Student: The target is a bacterial four-helix bundle copper-binding protein: MIDMSSNNDCPHCCRECIDICTLCAQAVARNSRNLAAICALCADICDWCAEQCGAHDHEHCRKCAEACRACAESCREMAA

The starting antibody Fv, numbered sequentially along each chain, is: VH: QVQLTESGPGLVAPSQSLSITCTVSGFLLAAYRIHWVRQPPGKGLEWLVVIHELGRTDYNSALKSRLSISKDNSKSQVFLKMNSLQTDDTAMYYCARDSPMDYWGQGTTLTVSS VL: DIELTQSPATLSVTPGDSVSLSCRASQSVGYNLHWYQQKSHESPRLLIKYADTLESGIPSRFSGSGSGTDFTLSINSVETEDFGMYFCQQDLGIPYTFGGGTKLEIK

Backbone model:
Amino acid sequence: MIDMSSNNDCPHCCRECIDICTLCAQAVARNSRNLAAICALCADICDWCAEQCGAHDHEHCRKCAEACRACAESCREMAA
Amino acid sequence: QVQLTESGPGLVAPSQSLSITCTVSGFLLAAYRIHWVRQPPGKGLEWLVVIHELGRTDYNSALKSRLSISKDNSKSQVFLKMNSLQTDDTAMYYCARDSPMDYWGQGTTLTVSS
Amino acid sequence: DIELTQSPATLSVTPGDSVSLSCRASQSVGYNLHWYQQKSHESPRLLIKYADTLESGIPSRFSGSGSGTDFTLSINSVETEDFGMYFCQQDLGIPYTFGGGTKLEIK
């Protein structure tokens, strides 16, 4: 994994987390046959993003990490 | 409802290999990361390894040459293998779900003794 | 490796006392610091996540504070079921590490 910068990674991973969470929500709404795989990817990306954002003591990074964790939990619950 | 259960051989001889299985229920294994943590008798906790949702792994570098982790999502099982066992590998071995680890198994004791 | 140093090693208290347990990290872990309770012959139990967030089902007499390198677990009015070991754990850097623990025992 290439880490270009601690600060730069946080905005990038937060956008990716938002994108995958949106897809997961749409997959749930459609009863996608691929729901399990999409939610596993969502959980993985959001857990990774929470780690990247947790590396910083900045308030906006903490809030992003919290949002990513909440999304992952929601996706896991909806897939169950 | 969420449950993790470790199973392993109990007693093994030095230089042998260990295989421990974590069987999970009440959640989708594919959507959670699973950790292995050990605790020598009367001592603290040592993190060993994590397998991520999609199968990526991160190992404690001190043990990486002897450890491997894998899983089978369809069986809801996670597998830990450790080679070249020594007496100081004697410990309770736990599997645990998520980061931070919100559910833990009851643990399985490994004793390495001749 | 990120070393976590817990103090004191042992606290002897009477039920009803309020206590604070310290965890110090050798480098900043941000808010990626969690607290576990382990009673004799039991698995660890998650109490506090991300420094200050109470895990669901944990009594409100437990609380956490701190960020970066200095963290505190507080128990307001210790109850008899609270005696046991308390560990802090960081998951910011690989390897993830635990503190050496604080034993809370009855005076």
């Amino acid at each position: 994994m290439i880490d270009m910068s601690s600060n730069n990674d946080c905005p990038h991973c937060c956008r990716e987390c938002i994108d995958i969470c949106t897809l997961c929500a749409q997959a749930v709404a459609r009863n996608s046959r691929n729901l399990a795989a999409i939610c596993a990817l969502c959980a993985d990306i959001c857990d990774w993003c929470a780690e990247q954002c947790g590396a910083h003591d900045h308030e906006h990074c903490r809030k992003c990490a919290e949002a990513c964790r909440a999304c992952a939990e929601s996706c896991r619950e909806m897939a169950a | 409802q969420v449950q993790l259960t470790e199973s392993g051989p109990g007693l093994v001889a030095p230089s042998q290999s260990l295989s421990i299985t974590c069987t999970v229920s009440g959640f989708l294994l594919a959507a959670y990361r699973i950790h292995w943590v050990r605790q020598p008798p009367g001592k603290g906790l040592e993190w060993l390894v994590v397998i991520h949702e999609l199968g990526r792994t991160d190992y404690n570098s001190a043990l990486k040459s002897r450890l491997s982790i894998s899983k089978d999502n369809s069986k809801s099982q996670v597998f830990l293998k450790m080679n070249s066992l020594q007496t100081d590998d004697t410990a309770m071995y736990y599997c645990a779900r998520d980061s931070p680890m919100d559910y833990w198994g009851q643990g399985t004791t490994l004793t390495v003794s001749s | 490796d990120i070393e976590l140093t817990q103090s004191p090693a042992t606290l002897s208290v009477t039920p009803g006392d309020s206590v604070s347990l310290s965890c110090r990290a050798s480098q900043s872990v941000g808010y990626n610091l969690h607290w576990y309770q382990q009673k004799s012959h039991e698995s660890p139990r998650l109490l506090i996540k991300y420094a200050d967030t109470l895990e669901s089902g944990i009594p409100s007499r437990f609380s956490g504070s701190g960020s970066g390198t200095d963290f505190t677990l507080s128990i307001n009015s210790v109850e008899t079921e609270d005696f046991g070991m308390y560990f802090c754990q960081q998951d910011l850097g690989i390897p993830y590490t635990f503190g050496g623990g604080t034993k809370l025992e009855i005076k």

Tutor: All structures and binding effects here are model predictions, not experimental findings.

Student: Does VH R33H with VL Y31E sacrifice binding strength?

Tutor: Yes, predicted strength falls sharply. In the starting template, VH R33 forms salt bridges with target D47 and E51, and VL Y31 rests against target R62. The mutant has no reliable pose. Losing a positive charge beside two acids could hurt, but either edit may be responsible.

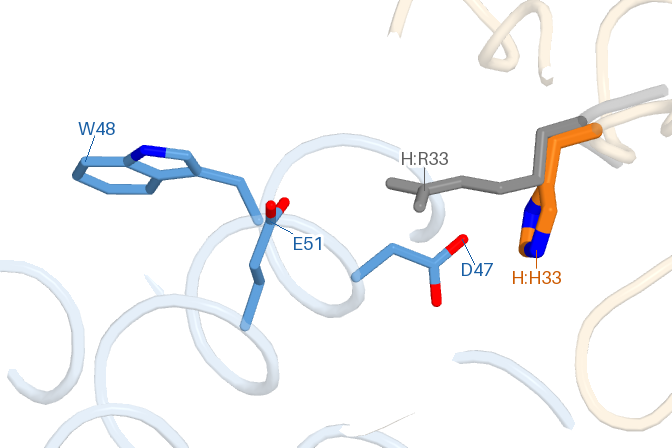
VH R33H near target D47, W48 and E51, with the old side chain gray, the new one orange and target residues blue. Dashes in these pictures mark polar contacts in a single prediction; a bond that most other predictions lack is treated as absent in the text.

Student: Which way does VL V29I move binding?

Tutor: Neither way, as predicted, so the template stays. This CDR-L1 valine only grazes target G54, and isoleucine makes no lasting contact. The bridge from VH R33 to target D47 disappears without evident cost.

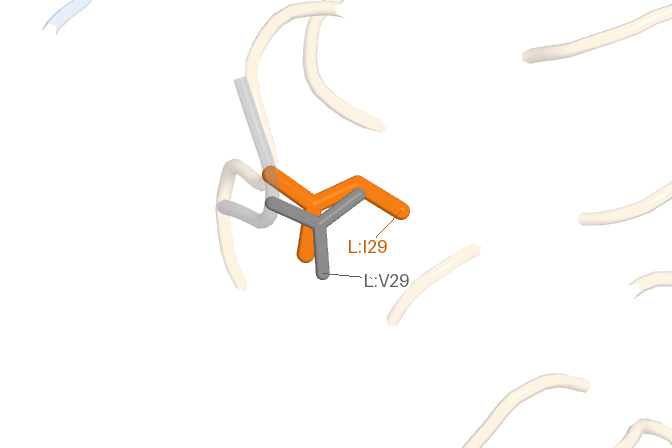
VL V29I, with no target residue close enough to draw.

Student: How does VH A31V affect the favourability of binding?

Tutor: It goes up in the model, and this becomes the template. Valine in CDR-H1 keeps alanine's packing and backbone hydrogen bond with target R76 while also reaching A40. VH L28 gains contact with target A79. The extra methyl groups probably improve the nonpolar fit.

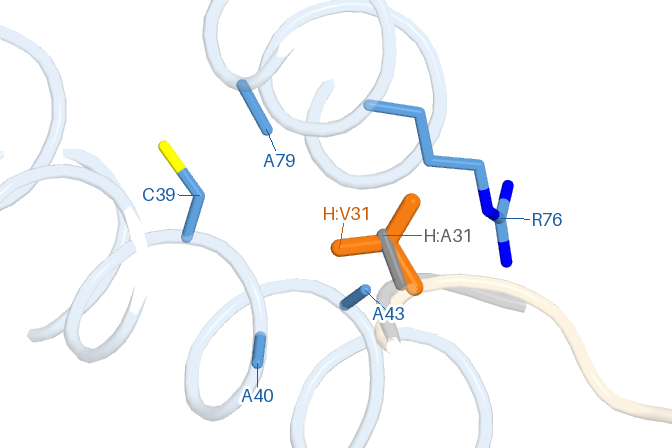
VH A31V with target A40, R76 and A79.

Student: Claim: VH E53Q with VH D98N binds better than the template. Agree?

Tutor: Agree, it is predicted to, and both edits are kept. Each acid bridged to target R76 but faced like charges: D44 and D47 for VH E53 in CDR-H2, D47 and E73 for VH D98 in CDR-H3. VH Q53 now hydrogen-bonds to target D47 and the A43 backbone, while VH N98 makes only light contact. Relieving repulsion seems to outweigh the lost bridges, though the credit cannot be divided.

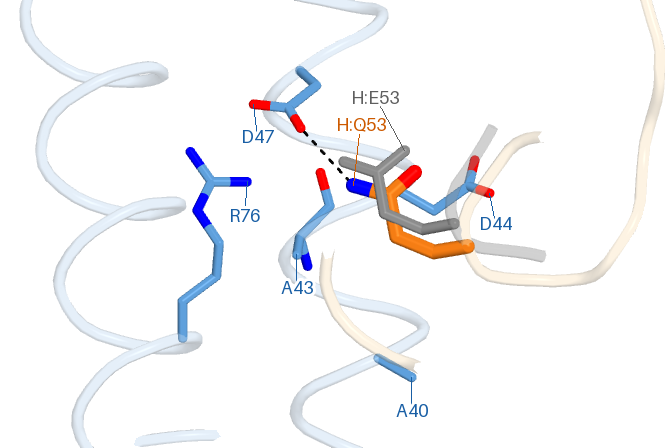
VH E53Q with target A43, D44, D47 and R76.

Student: Does VL D52S cost any strength?

Tutor: No, predicted strength is preserved, and the template stands. The CDR-L2 aspartate pairs with target R62, whereas serine has no steady partner. That bridge apparently adds little.

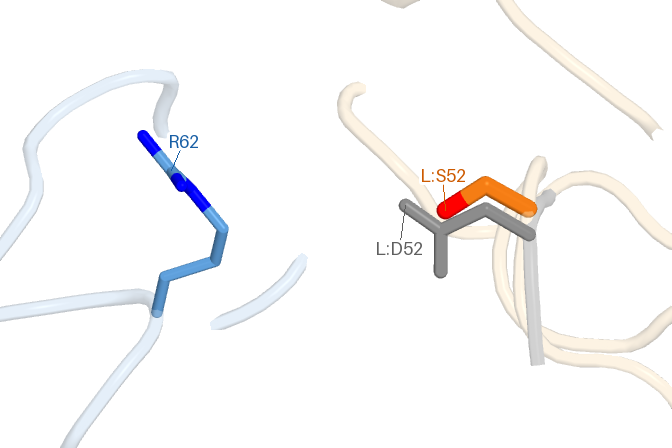
VL D52S with target R62.

Student: In which direction does VH Q53S take binding?

Tutor: Downward: modelled binding deteriorates, so glutamine stays. Serine hydrogen-bonds to the target A40 backbone but gives up the bonds and packing at A43, D44 and D47. VH L54 also loses its backbone bond to target D44. Serine is probably too short to span this stretch of helix.

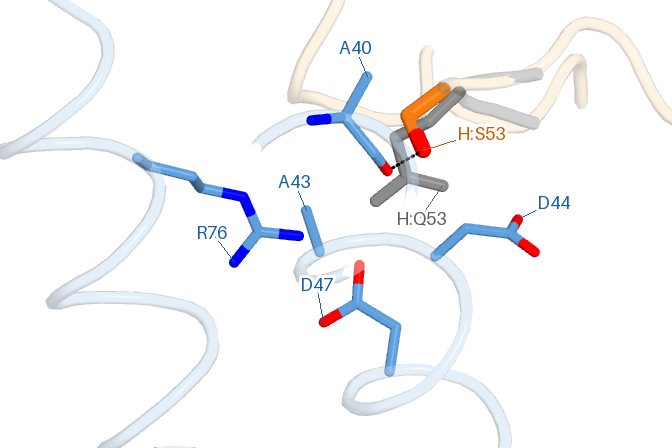
VH Q53S with target A40, A43, D44 and D47.

Student: What do VH D58Y and VL G30V together do to favourability?

Tutor: It rises in the prediction, and both join the template. VL G30 merely brushed target G54 and A55, while valine packs against the loop residue D57. Hydrogen bonds from VL Y31 to target G54 and VL Y96 to target E51 go, as does a like-charge approach between VL D91 and that E51. VH position 58 has no steady contact either way. The new packing may help, but neither edit is tested alone.

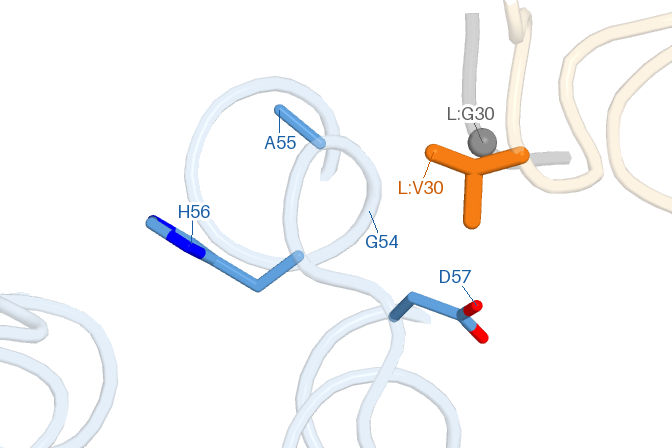
VL G30V with target G54, A55, H56 and D57.

Student: Claim: VH I34F with VL N32E is a better binder. Agree?

Tutor: Disagree; it is predicted to be about equal, and neither is kept. VH position 34 makes no stable target contact with either side chain. VL E32 sits more firmly against target G54 than asparagine did, and VH L28 trades target A79 for A36, with no net benefit.

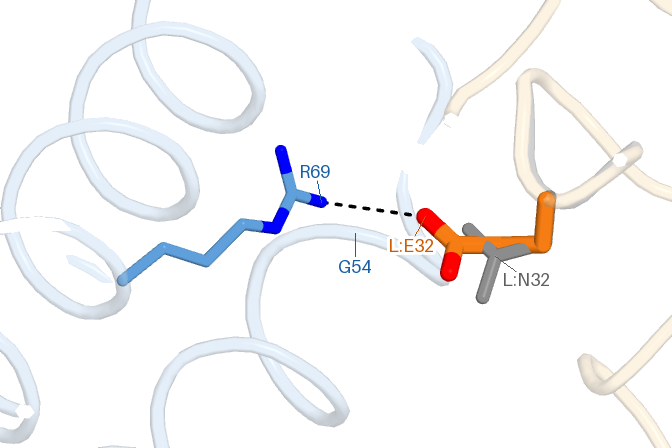
VL N32E with target G54 and R69.

Student: Is strength sacrificed by VH A30I with VL N32E?

Tutor: Yes, heavily, in the model, so both are dropped. VH I30 presses on target A40, which alanine hardly reached. VL E32 bridges to target R69, and VH R33 regains D47. However, VH Q53 loses its hold on target A43, and VH L28 leaves A79. Since VL N32E was tolerated in the previous pairing, I suspect isoleucine's bulk displaces its neighbours, though that is unproven.

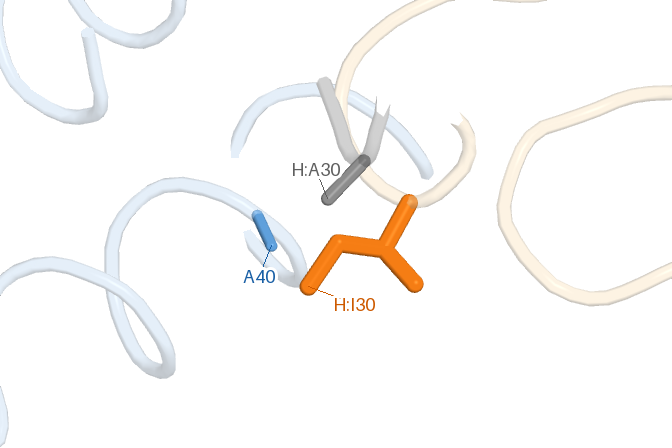
VH A30I with target A40.

Student: Which way does binding go with VH Q53R and VH N98Q?

Tutor: Steeply downward in the prediction, and the template stays. No dependable pose emerges. Arginine might seem suited to target D44 and D47, but it may not fit where glutamine hydrogen-bonds. VH N98 only skimmed target R76, yet lengthening it could also contribute.

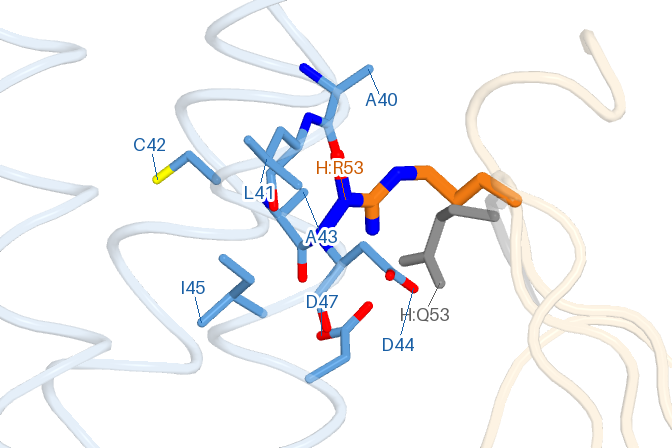
VH Q53R with target A43, D44 and D47.

Student: How is favourability affected by VH L28G with VL Y50L?

Tutor: Its computed value drops a long way, and neither is kept. The edits remove the leucine lying on target A79 and the CDR-L2 ring lying on target R69. Both losses could matter, but the pose is too uncertain to say more.

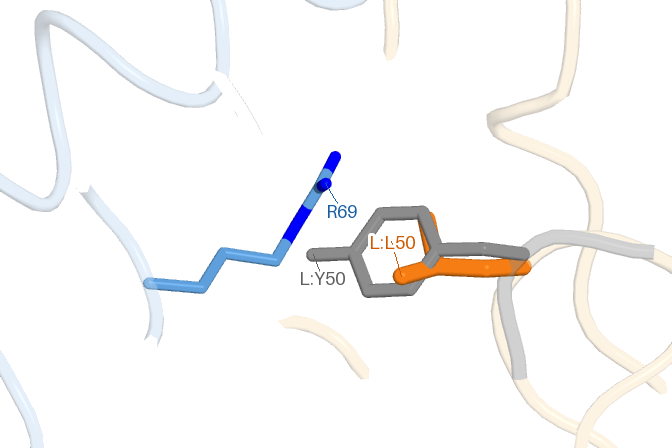
VL Y50L with target R69.

Student: Claim: VH L54D with VL V30G beats the template. Agree?

Tutor: Disagree; it is expected to bind far worse and is discarded. VH L54 covered target A40, L41 and D44, so aspartate would put a charge against nonpolar surface and another acid. VL G30 also removes the side chain that met target D57. Without a trustworthy pose, these remain inferences.

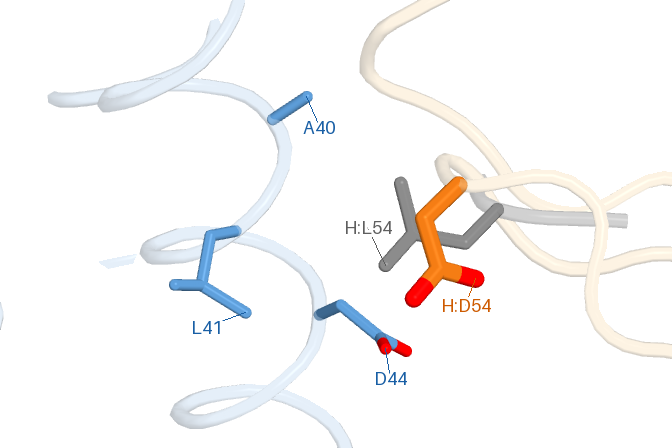
VH L54D with target A40, L41 and D44.

Student: Does VH H52K give up binding strength?

Tutor: No, predicted strength holds level, and histidine stays. It grazed target D44, and lysine only grazes D44 and W48, forming no salt bridge. VH Q53 loses its bond to the target A43 backbone. A nearby opposite charge is evidently no guarantee of gain.

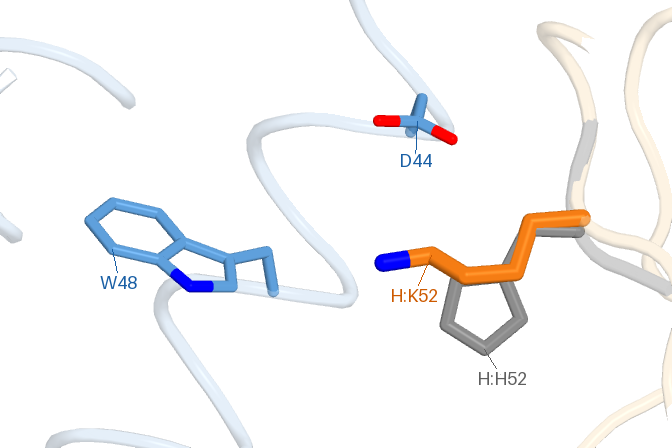
VH H52K with target D44 and W48.

Student: What direction does binding take with VL Y96W?

Tutor: Far downward in the model, so tyrosine stays. Both CDR-L3 rings make only slight contact with target E51. VH R33 gains packing on target D47, and VL D52 loses its seemingly dispensable bridge to R62. These contacts do not explain so large a drop.

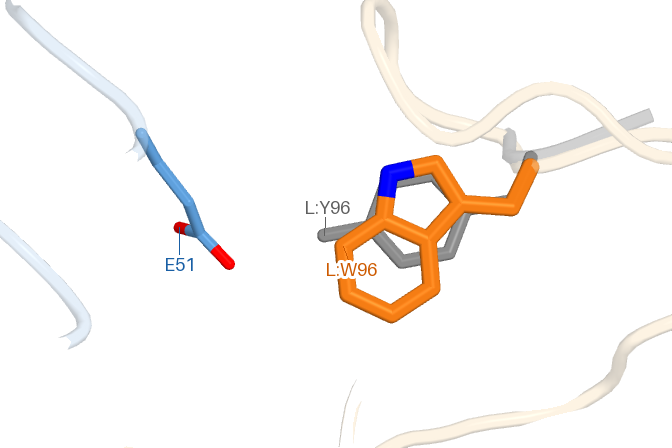
VL Y96W with target E51.

Student: How does VL Y50N change favourability?

Tutor: Predicted favourability falls greatly, and the edit is not kept. Asparagine hydrogen-bonds to target R69 where tyrosine packed against it. A broad aromatic face probably suits arginine better, which also fits the earlier mutant containing leucine here.

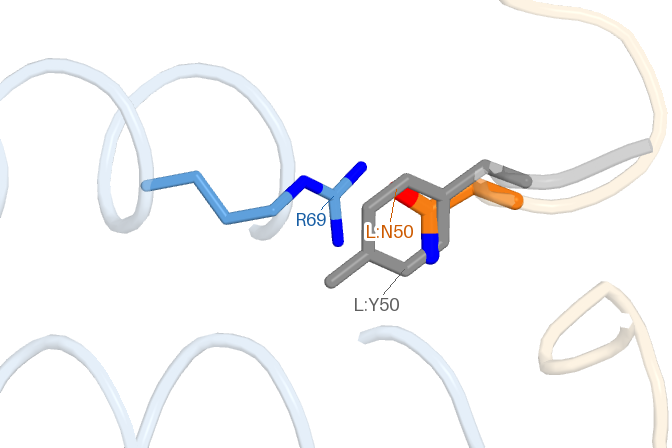
VL Y50N with target R69.

Student: Claim: VH V31A with VH N98D improves on the template. Agree?

Tutor: Disagree; it is predicted to bind worse. Both restore starting residues. VH A31 holds target R76 but loses A40, and VH L28 leaves target A79. VH D98 recovers its bridge to target R76 along with repulsion from D47 and E73, and VH R33 regains target D47. The loss fits valine's earlier benefit, while aspartate's share is unclear.

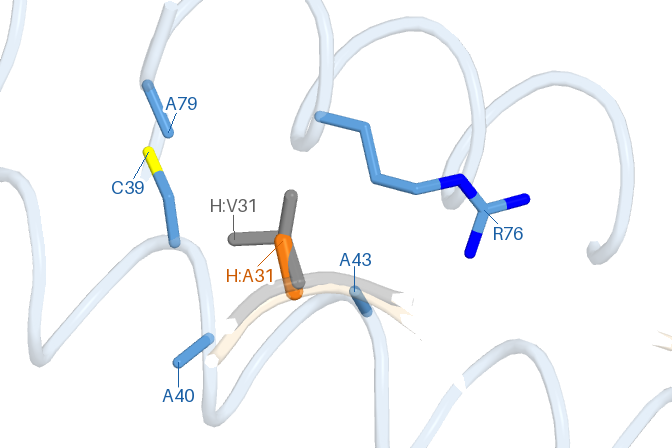
VH V31A with target A40, R76 and A79.

Student: Which design is best overall, and what does this target want?

Tutor: The best carries VH A31V, E53Q, D58Y and D98N with VL G30V. It has a confidently modelled interface and is predicted to bind far better than the start: VH: QVQLTESGPGLVAPSQSLSITCTVSGFLLAVYRIHWVRQPPGKGLEWLVVIHQLGRTYYNSALKSRLSISKDNSKSQVFLKMNSLQTDDTAMYYCARNSPMDYWGQGTTLTVSS VL: DIELTQSPATLSVTPGDSVSLSCRASQSVVYNLHWYQQKSHESPRLLIKYADTLESGIPSRFSGSGSGTDFTLSINSVETEDFGMYFCQQDLGIPYTFGGGTKLEIK

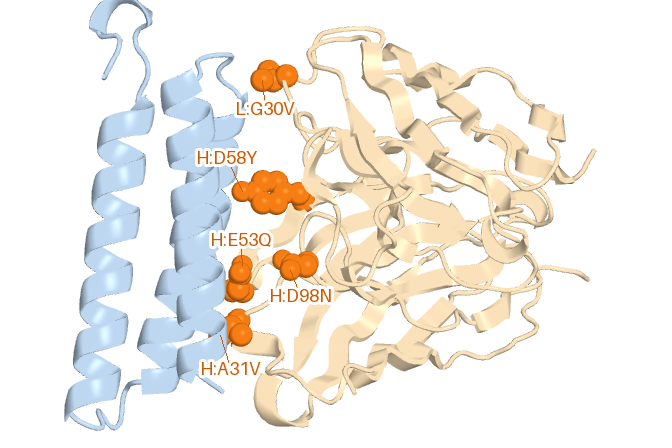
The final complex, with the target pale blue, the binder pale orange and changed side chains as orange spheres.

Tutor: The predictions favor nonpolar side chains along the target's helices: valine at VH 31 against A40 and R76, leucine at VH 54 against A40 and L41, and leucine at VH 28 against A79. Beside target D44 and D47, they favor glutamine's neutral hydrogen bonding at VH 53, with asparagine at VH 98 and VH R33 paired to target E51. On VL, they favor tyrosine at 50 against target R69, with Y31 on target R62 and V30 on target D57. Support for several of these comes only from paired edits.

They disfavor serine at VH 53, asparagine at VL 50, tryptophan at VL 96 and, less certainly, bulk at VH 30 or acids facing the target's acidic patch. In these models, an added salt bridge does not reliably make up for lost packing or nearby repulsion.